Designing a nanobody against a Geodermatophilaceae thioesterase domain-containing protein

The target is a thioesterase domain-containing protein from Geodermatophilaceae.

Target sequence: MPALSRLVSSRSFPEGWLREGVHAPHFLVVDAVSQVWEEVLIGLGDDLLHPRHLAVVRVAFDYRHEVFVAPGEFEVDVVRIGRTSVELAVRLHRGGRPVVDAQVVLANVDDDRTAAVPLSDRQRAALETIAVPREVPAP

Starting nanobody, numbered sequentially along the chain: QVQLVESGGGLVRTGGSLRLSCAASGSLSEYLVHKWYRQAPGLQREWIATIFSNGFVDYASSVEGRFTGSRENEETVYLYLNNLEPEDTAVYYCEVFARRTIRSYWGQGTQVTVSS

Here is the predicted structure of the unmutated complex.
């Protein structure tokens, strides 16, 4: 079962949280979302977009339905590329139904992680491969 | 289940050329990137190139100018190997990163042998 493992990191969740049908605590969802966008960025460019070059600036979660510890599908899109930042939309679907919408804003940072720096042309090109037109936020 | 096959390897003389193919099940739109690696006997696997779904290609400095990655159709990604040298002898692997599973899948590799 591959999708269930994404809600349960290898770094241990309490064993009872692995049972199917258990309500997933908010921290497990946050952890799963984080692992997902990190894996996507590494998959895109290895060191080019590696999370060590990025700092989380903002995250927001909208829970549309109850989340259970069970298989699900994640979707990651780049919704905005700024001068020093990138905004991701990470969506969790279950049975074809959206259950979590997450916004993640990341800053590109220097090697010492002291300041935001412009995204390189190569970083931008890679991010464009998963870029979508910006959607108007719901009221 | 992703099924992935590399092909196009073979024996070639120094200065020769080969075209490697990476065919993964389904259409190319199912994958965010195709990456090429190579591994010579006794050495660590070396990243060579990443071909992005939008056509952009990123190359390792060791092969830039000699190797070209391309997407020429809806099914297959290619790596053109030009001006081959004995040091290019290796098993070449394709890795695909699937959009919907957010997982990497690897082929079995294709042997490239460059003789003097």
């Amino acid at each position: 079962m591959p999708a269930l493992s994404r809600l349960v990191s290898s770094r241990s969740f309490p064993e009872g949280w692995l049972r199917e049908g258990v309500h997933a605590p908010h921290f497990l969802v946050v952890d799963a979302v984080s692992q997902v966008w990190e894996e996507v960025l590494i998959g895109l460019g290895d060191d080019l977009l590696h999370p060590r070059h990025l700092a989380v600036v903002r995250v927001a979660f909208d829970y549309r339905h109850e989340v259970f510890v069970a298989p699900g599908e994640f979707e990651v899109d780049v919704v905005r590329i700024g001068r020093t930042s990138v905004e991701l939309a990470v969506r969790l679907h279950r049975g074809g139904r959206p259950v979590v919408d997450a916004q993640v804003v990341l800053a590109n940072v220097d090697d010492d992680r002291t300041a935001a720096v412009p995204l390189s042309d190569r970083q931008r090109a890679a991010l464009e491969t998963i870029a979508v037109p910006r959607e108007v936020p719901a009221p | 289940q992703v099924q992935l096959v590399e092909s196009g390897g073979g024996l070639v003389r120094t200065g020769g050329s080969l075209r490697l193919s990476c065919a993964a099940s389904g259409s190319l739109s199912e994958y965010l990137v195709h990456k090429w690696y190579r591994q010579a006997p006794g050495l660590q696997r070396e990243w060579i190139a990443t071909i992005f779904s939008n056509g952009f290609v990123d190359y390792a400095s060791s092969v830039e100018g000699r190797f070209t990655g391309s997407r020429e159709n809806e099914e297959t990604v290619y790596l053109y190997l030009n001006n081959l040298e004995p040091e290019d002898t290796a098993v070449y692997y394709c890795e695909v990163f699937a959009r919907r599973t957010i997982r990497s899948y690897w082929g079995q590799g294709t042997q490239v042998t460059v003789s003097s």

Every structure and every effect on binding described here is a computational prediction, not a measurement.

1. Do F97L, R99S and R103S, made together, weaken predicted binding? Yes, they do, and the starting design remains the current lead. All three edits lie in the binder's CDR3 loop, where F97 rests against V40 and G43 of a target helix, R99 grazes target T129, and R103 has no lasting partner. The variant cannot be placed on the target with confidence. Losing an aromatic ring or two positive charges could be responsible, but this variant cannot separate those effects.

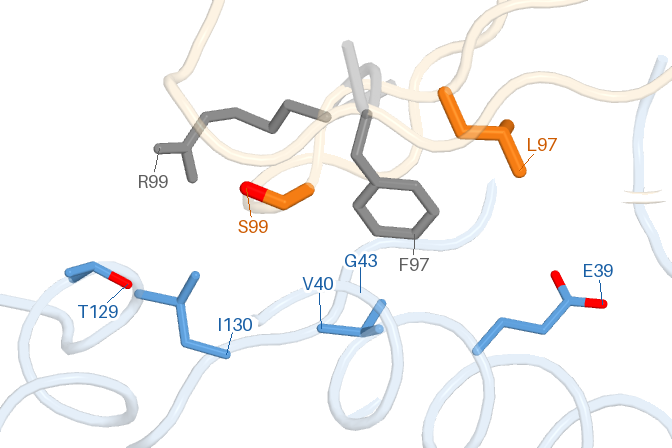
Binder edits R99S and F97L, with old side chains in gray, new ones in orange, and target E39, V40, G43, T129 and I130 in blue. These views use one predicted model apiece and draw its polar contacts as dashes; some don't hold up in repeat predictions, and the text doesn't count them.

2. What is the binding outcome of F56Y? Predicted binding improves, and the variant becomes the current lead. In CDR2, F56 lies against the target's helical residues R122 and A125. Tyrosine keeps the contact with A125 but gives up the one with R122, while binder I102 gains a contact with target E39. A ring with a polar tip may suit this partly charged surface, though the new hydroxyl shows no hydrogen bond that would explain the gain.

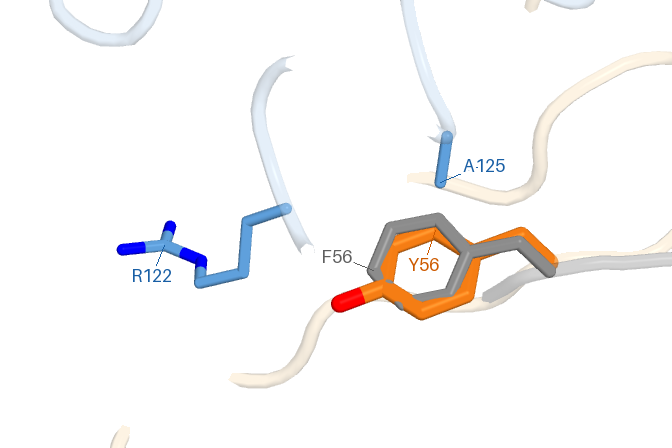
Binder edit F56Y beside target R122 and A125.

3. Should R99S on its own be avoided? Yes, predicted binding drops sharply, so the edit is discarded. The CDR3 arginine only brushes target T129 in the current lead, yet with serine there the nanobody has no reliable placement. So slight a contact does not explain so large a loss. The arginine's charge or its influence on the loop's shape may matter.

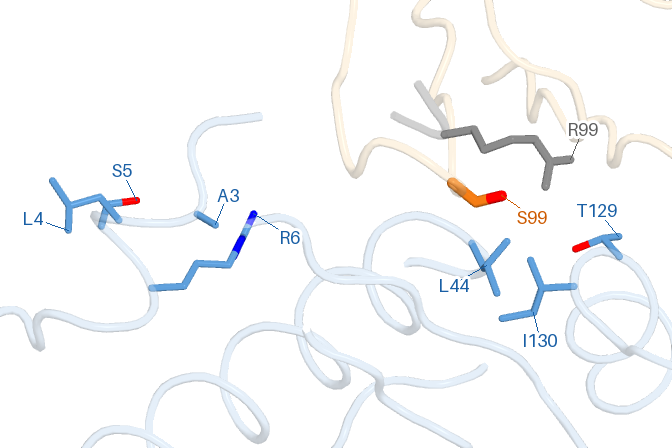
Binder edit R99S, with target residues including R6, L44, T129 and I130.

4. Is F97N worth making in the binder? Probably not; binding is predicted to fall steeply, and F97 stays. Its ring covers target V40 and G43, where glycine's lack of a side chain leaves room for a flat group to approach the helix. Asparagine is smaller and polar, and the variant finds no convincing bound arrangement. The likely reason is that an amide cannot replace the ring's broad nonpolar contact.

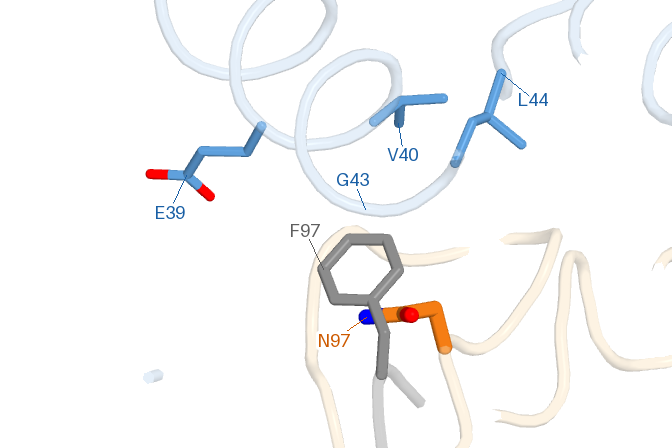
Binder edit F97N next to target E39, V40, G43 and L44.

5. Do N54Y, Y56N and F97P together do anything to binding at all? Yes, they are predicted to weaken it greatly, and none is kept. In the current lead, CDR2 residue N54 hydrogen-bonds to the backbone of target A125 and leans on T129, while binder Y56 meets target A125 and binder F97 covers target V40 and G43. The variant's position is too uncertain to assign new contacts. The edits remove an amide and two rings from their partners, and proline may also distort CDR3, so no single edit can take the blame.

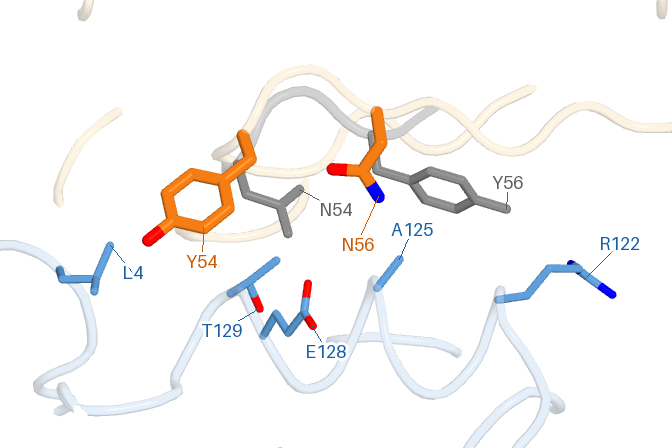
Binder edits N54Y and Y56N, with the variant laid onto the earlier design's pose near target R122, A125, E128 and T129.

6. Does R100S weaken predicted binding? Yes, it does, so the current lead keeps R100. This CDR3 arginine forms a salt bridge with target E73 in the starting design, but hardly reaches it in the current lead. With serine, no dependable binding mode emerges. A loose attraction to the acidic side chain may be lost, although the contact is too faint to establish that.

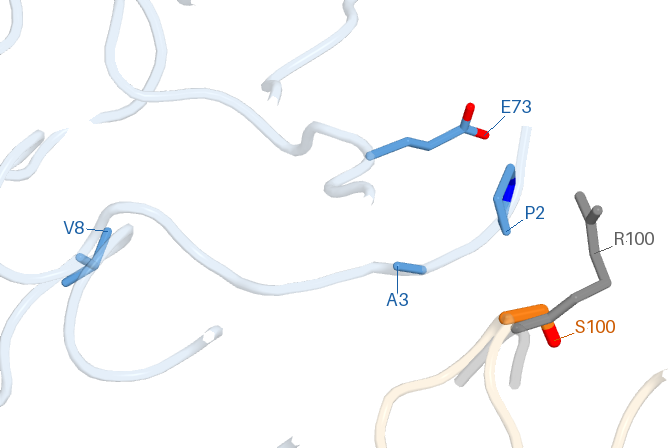
Binder edit R100S with target P2, A3, V8 and E73.

7. How does binding fare with L28N? It is predicted to improve, and this variant becomes the current lead, carrying F56Y as well. Neither leucine nor asparagine at this CDR1 position holds a steady contact with the target. The gain appears elsewhere, as binder R99 now hydrogen-bonds to the backbone of V76 in a target strand. The effect is therefore probably indirect, perhaps a shift in CDR1 that lets neighbouring CDR3 settle differently.

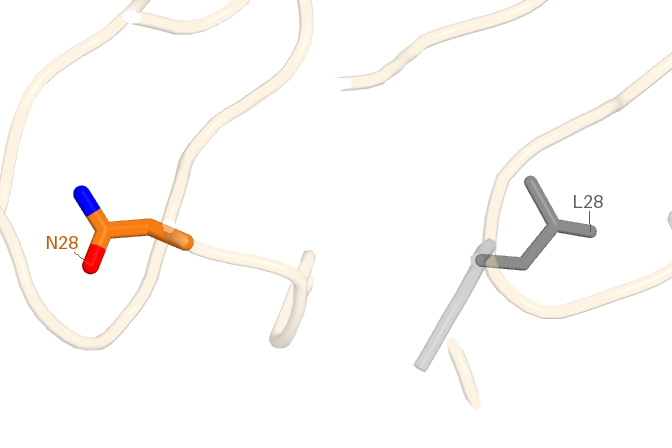
Binder edit L28N, with the old binder laid onto the new pose and no target residue close enough to be drawn.

8. Should K35R be avoided? As a lone edit to this design, yes: predicted binding drops, and the current lead is unchanged. Binder K35, at the end of CDR1, hydrogen-bonds to the backbone of target G43 and lies against the target's loop residue D46 in a salt bridge. Arginine bonds to the backbones of target G43 and L44 but loses D46, and binder Y37 loses its hydrogen bond to D46 too. The added backbone bond apparently does not make up for leaving that carboxylate without these partners.

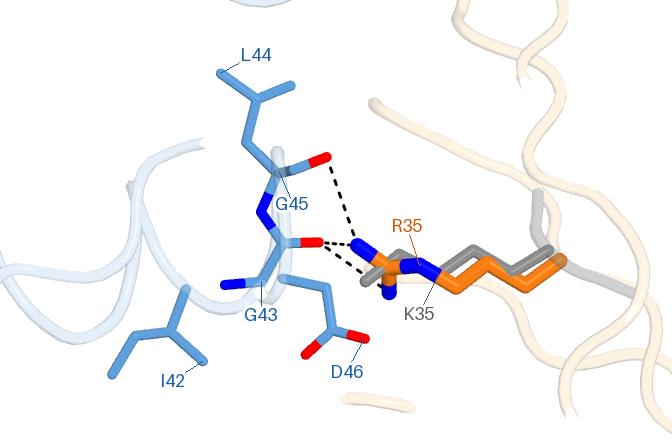
Binder edit K35R beside the target stretch from I42 to D46.

9. Is the combination of L32I, F52Y and R103L worth making? Probably not; a large fall in binding is predicted, and all three edits are dropped. Beforehand, L32 in CDR1 touches target I130, F52 in CDR2 sits among target L44, A126 and T129, and R103 in CDR3 only skims target M1. Afterwards the nanobody has no well-defined position on the target. Different branching at position 32 or an added hydroxyl at 52 might disturb the close packing, and a positive charge is also lost, but none of these is tested alone.

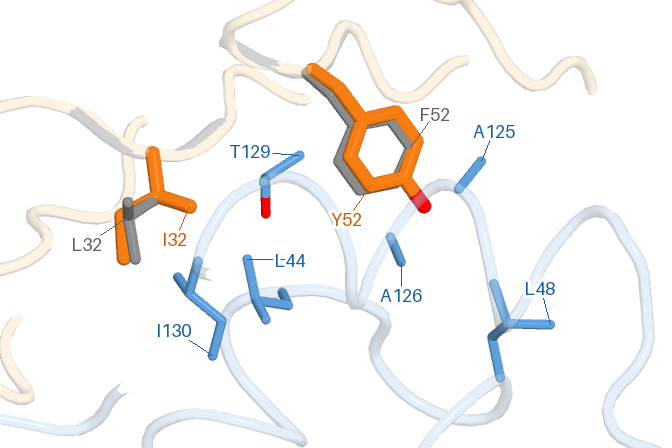
Binder edits F52Y and L32I, with the variant laid onto the earlier design's pose near target L44, A126, T129 and I130.

10. Does R100A have any effect on binding? Yes, it is predicted to weaken it severely, and the edit is set aside. R100 has no persistent target contact in the current lead, yet the alanine variant cannot be placed reliably, so direct contacts do not explain the result. Since serine and alanine both do worse than arginine, its long charged side chain may support the shape of CDR3 or attract the acidic target from a distance.

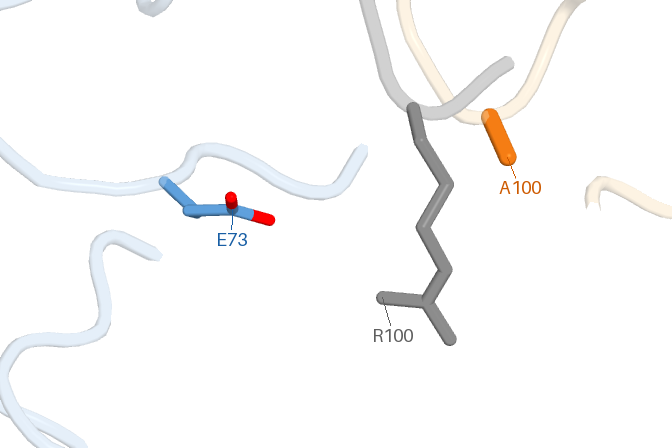
Binder edit R100A, with the variant laid onto the earlier design's pose near target E73.

11. Does E30R weaken predicted binding? Yes, by a wide margin, so E30 is retained. Neither glutamate nor arginine at this CDR1 position keeps a contact with the target, but the variant sits on the target in a different pose. Reversing the charge may alter the loop or favor another orientation, and no lost contact at position 30 accounts for it. Extra positive charge is evidently no general recipe for this target.

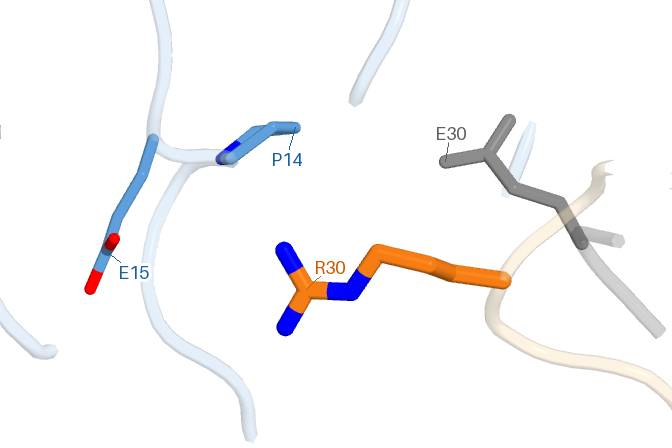
Binder edit E30R, with the old binder laid onto the new pose near target P14 and E15.

12. What is the binding outcome of Y31F, K35R and F52L together? Improved binding is predicted, and all three edits pass into the current lead. Position 31 in CDR1 has no stable target contact with either ring. R35 again trades lysine's salt bridge with target D46 for a backbone hydrogen bond to target L44, keeping the one to G43. In CDR2, leucine at 52 keeps the ring's contacts with target A126 and T129 but touches A125 in place of L44, and binder N54 regains its bond to the A125 backbone. Because K35R alone is unfavorable, the gain presumably depends on one or both of the other edits, perhaps with the smaller leucine making room for arginine near target L44.

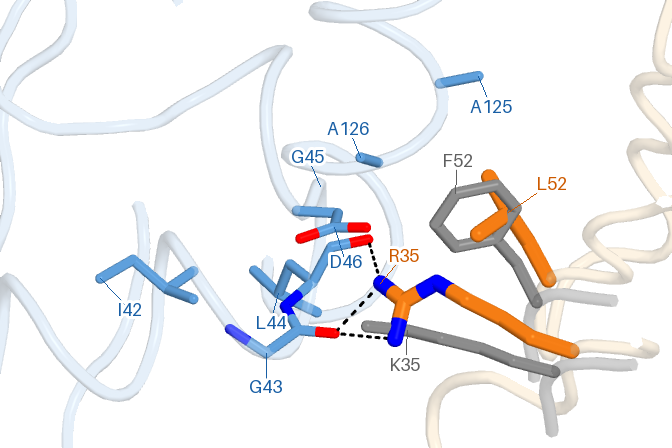
Binder edits K35R and F52L, with target residues including G43, L44, D46, A125 and A126.

13. Should L52R be avoided? No, it boosts predicted binding, and the variant becomes the current lead. Leucine at this CDR2 position offers only nonpolar contact with target A125, A126 and T129. Arginine still lies along A126 and T129, and adds hydrogen bonds to T129 and the target's L44 backbone, plus a salt bridge with D46. Binder T50 now touches and hydrogen-bonds to target D46, and binder L32 reaches target T129, although binder N54 loses its backbone bond to target A125. Arginine seems to suit the site because its hydrocarbon stem can rest on the helix while its charged tip reaches the acidic loop.

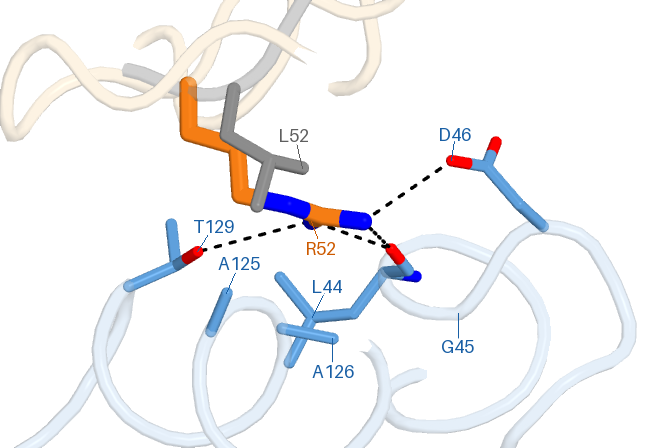
Binder edit L52R among target L44, G45, D46, A125, A126 and T129.

14. Are V33D, F97W and T101R worth making together? Probably not; binding is predicted to fall a long way, and the current lead stands. V33 in CDR1 rests on target L44, F97 covers target V40 and G43, and T101 in CDR3 has no regular partner. The variant yields no trustworthy pose. Aspartate would put a charge against a nonpolar leucine, and tryptophan may be too bulky for the helix surface, but the effects of the three edits cannot be told apart.

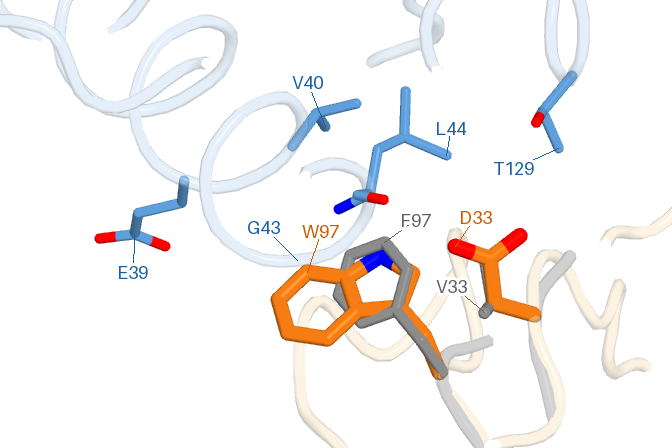
Binder edits F97W and V33D, with the variant laid onto the earlier design's pose near target V40, G43 and L44.

15. Does F97L by itself do anything to binding? Yes, it is predicted to weaken it greatly, so phenylalanine stays. In the current lead the CDR3 ring still lies over target V40 and G43, whereas the leucine variant has no clear place on the target. Leucine is also hydrophobic, so nonpolar character alone appears insufficient. Together with F97N, this suggests that the site depends on the ring's flat shape and size.

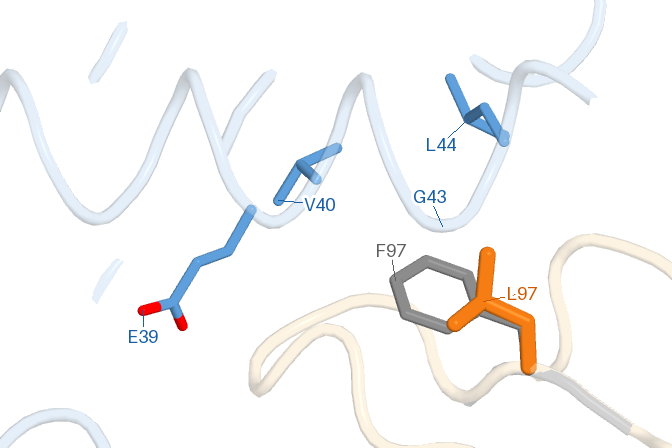
Binder edit F97L, with the variant laid onto the earlier design's pose near target E39, V40, G43 and L44.

The best design overall is variant 13, which differs from the start by L28N, Y31F, K35R, F52R and F56Y. It is predicted to bind far better than the starting nanobody, and its interface is modelled with confidence.

Final sequence: QVQLVESGGGLVRTGGSLRLSCAASGSNSEFLVHRWYRQAPGLQREWIATIRSNGYVDYASSVEGRFTGSRENEETVYLYLNNLEPEDTAVYYCEVFARRTIRSYWGQGTQVTVSS

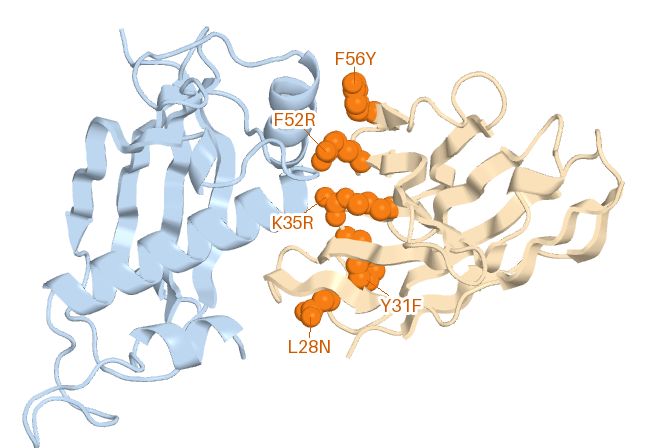
The whole final complex, with the target in pale blue, the binder in pale orange, and side chains that differ from the start as orange spheres.

What does this target want from a binder? The predictions favor nonpolar cover for two helical patches. On one, binder F97 lies over target V40 and G43, binder I102 meets target E39 and V40, and binder V33 meets target L44. Binder L32 spans from L44 to target T129 and I130 on the other, where tyrosine is preferred to phenylalanine at binder position 56, beside target A125.

They also favor positive charges and hydrogen-bond donors around target D46 and the nearby backbone. In the final design, binder R52, T50 and R35 all engage D46, though R35 is unfavorable when introduced alone. Further salt bridges join binder D58 to target R122 and binder R99 to target D77, and R99 also bonds to the target's V76 backbone. Away from the contacts, asparagine is preferred to leucine at binder position 28.

The predictions argue against replacing the binder's F97 with a smaller side chain, whether polar or not, and no combination that alters it does well. They also argue against shortening binder R99 or R100 and against reversing the charge of binder E30, even where those residues show little or no contact with the target.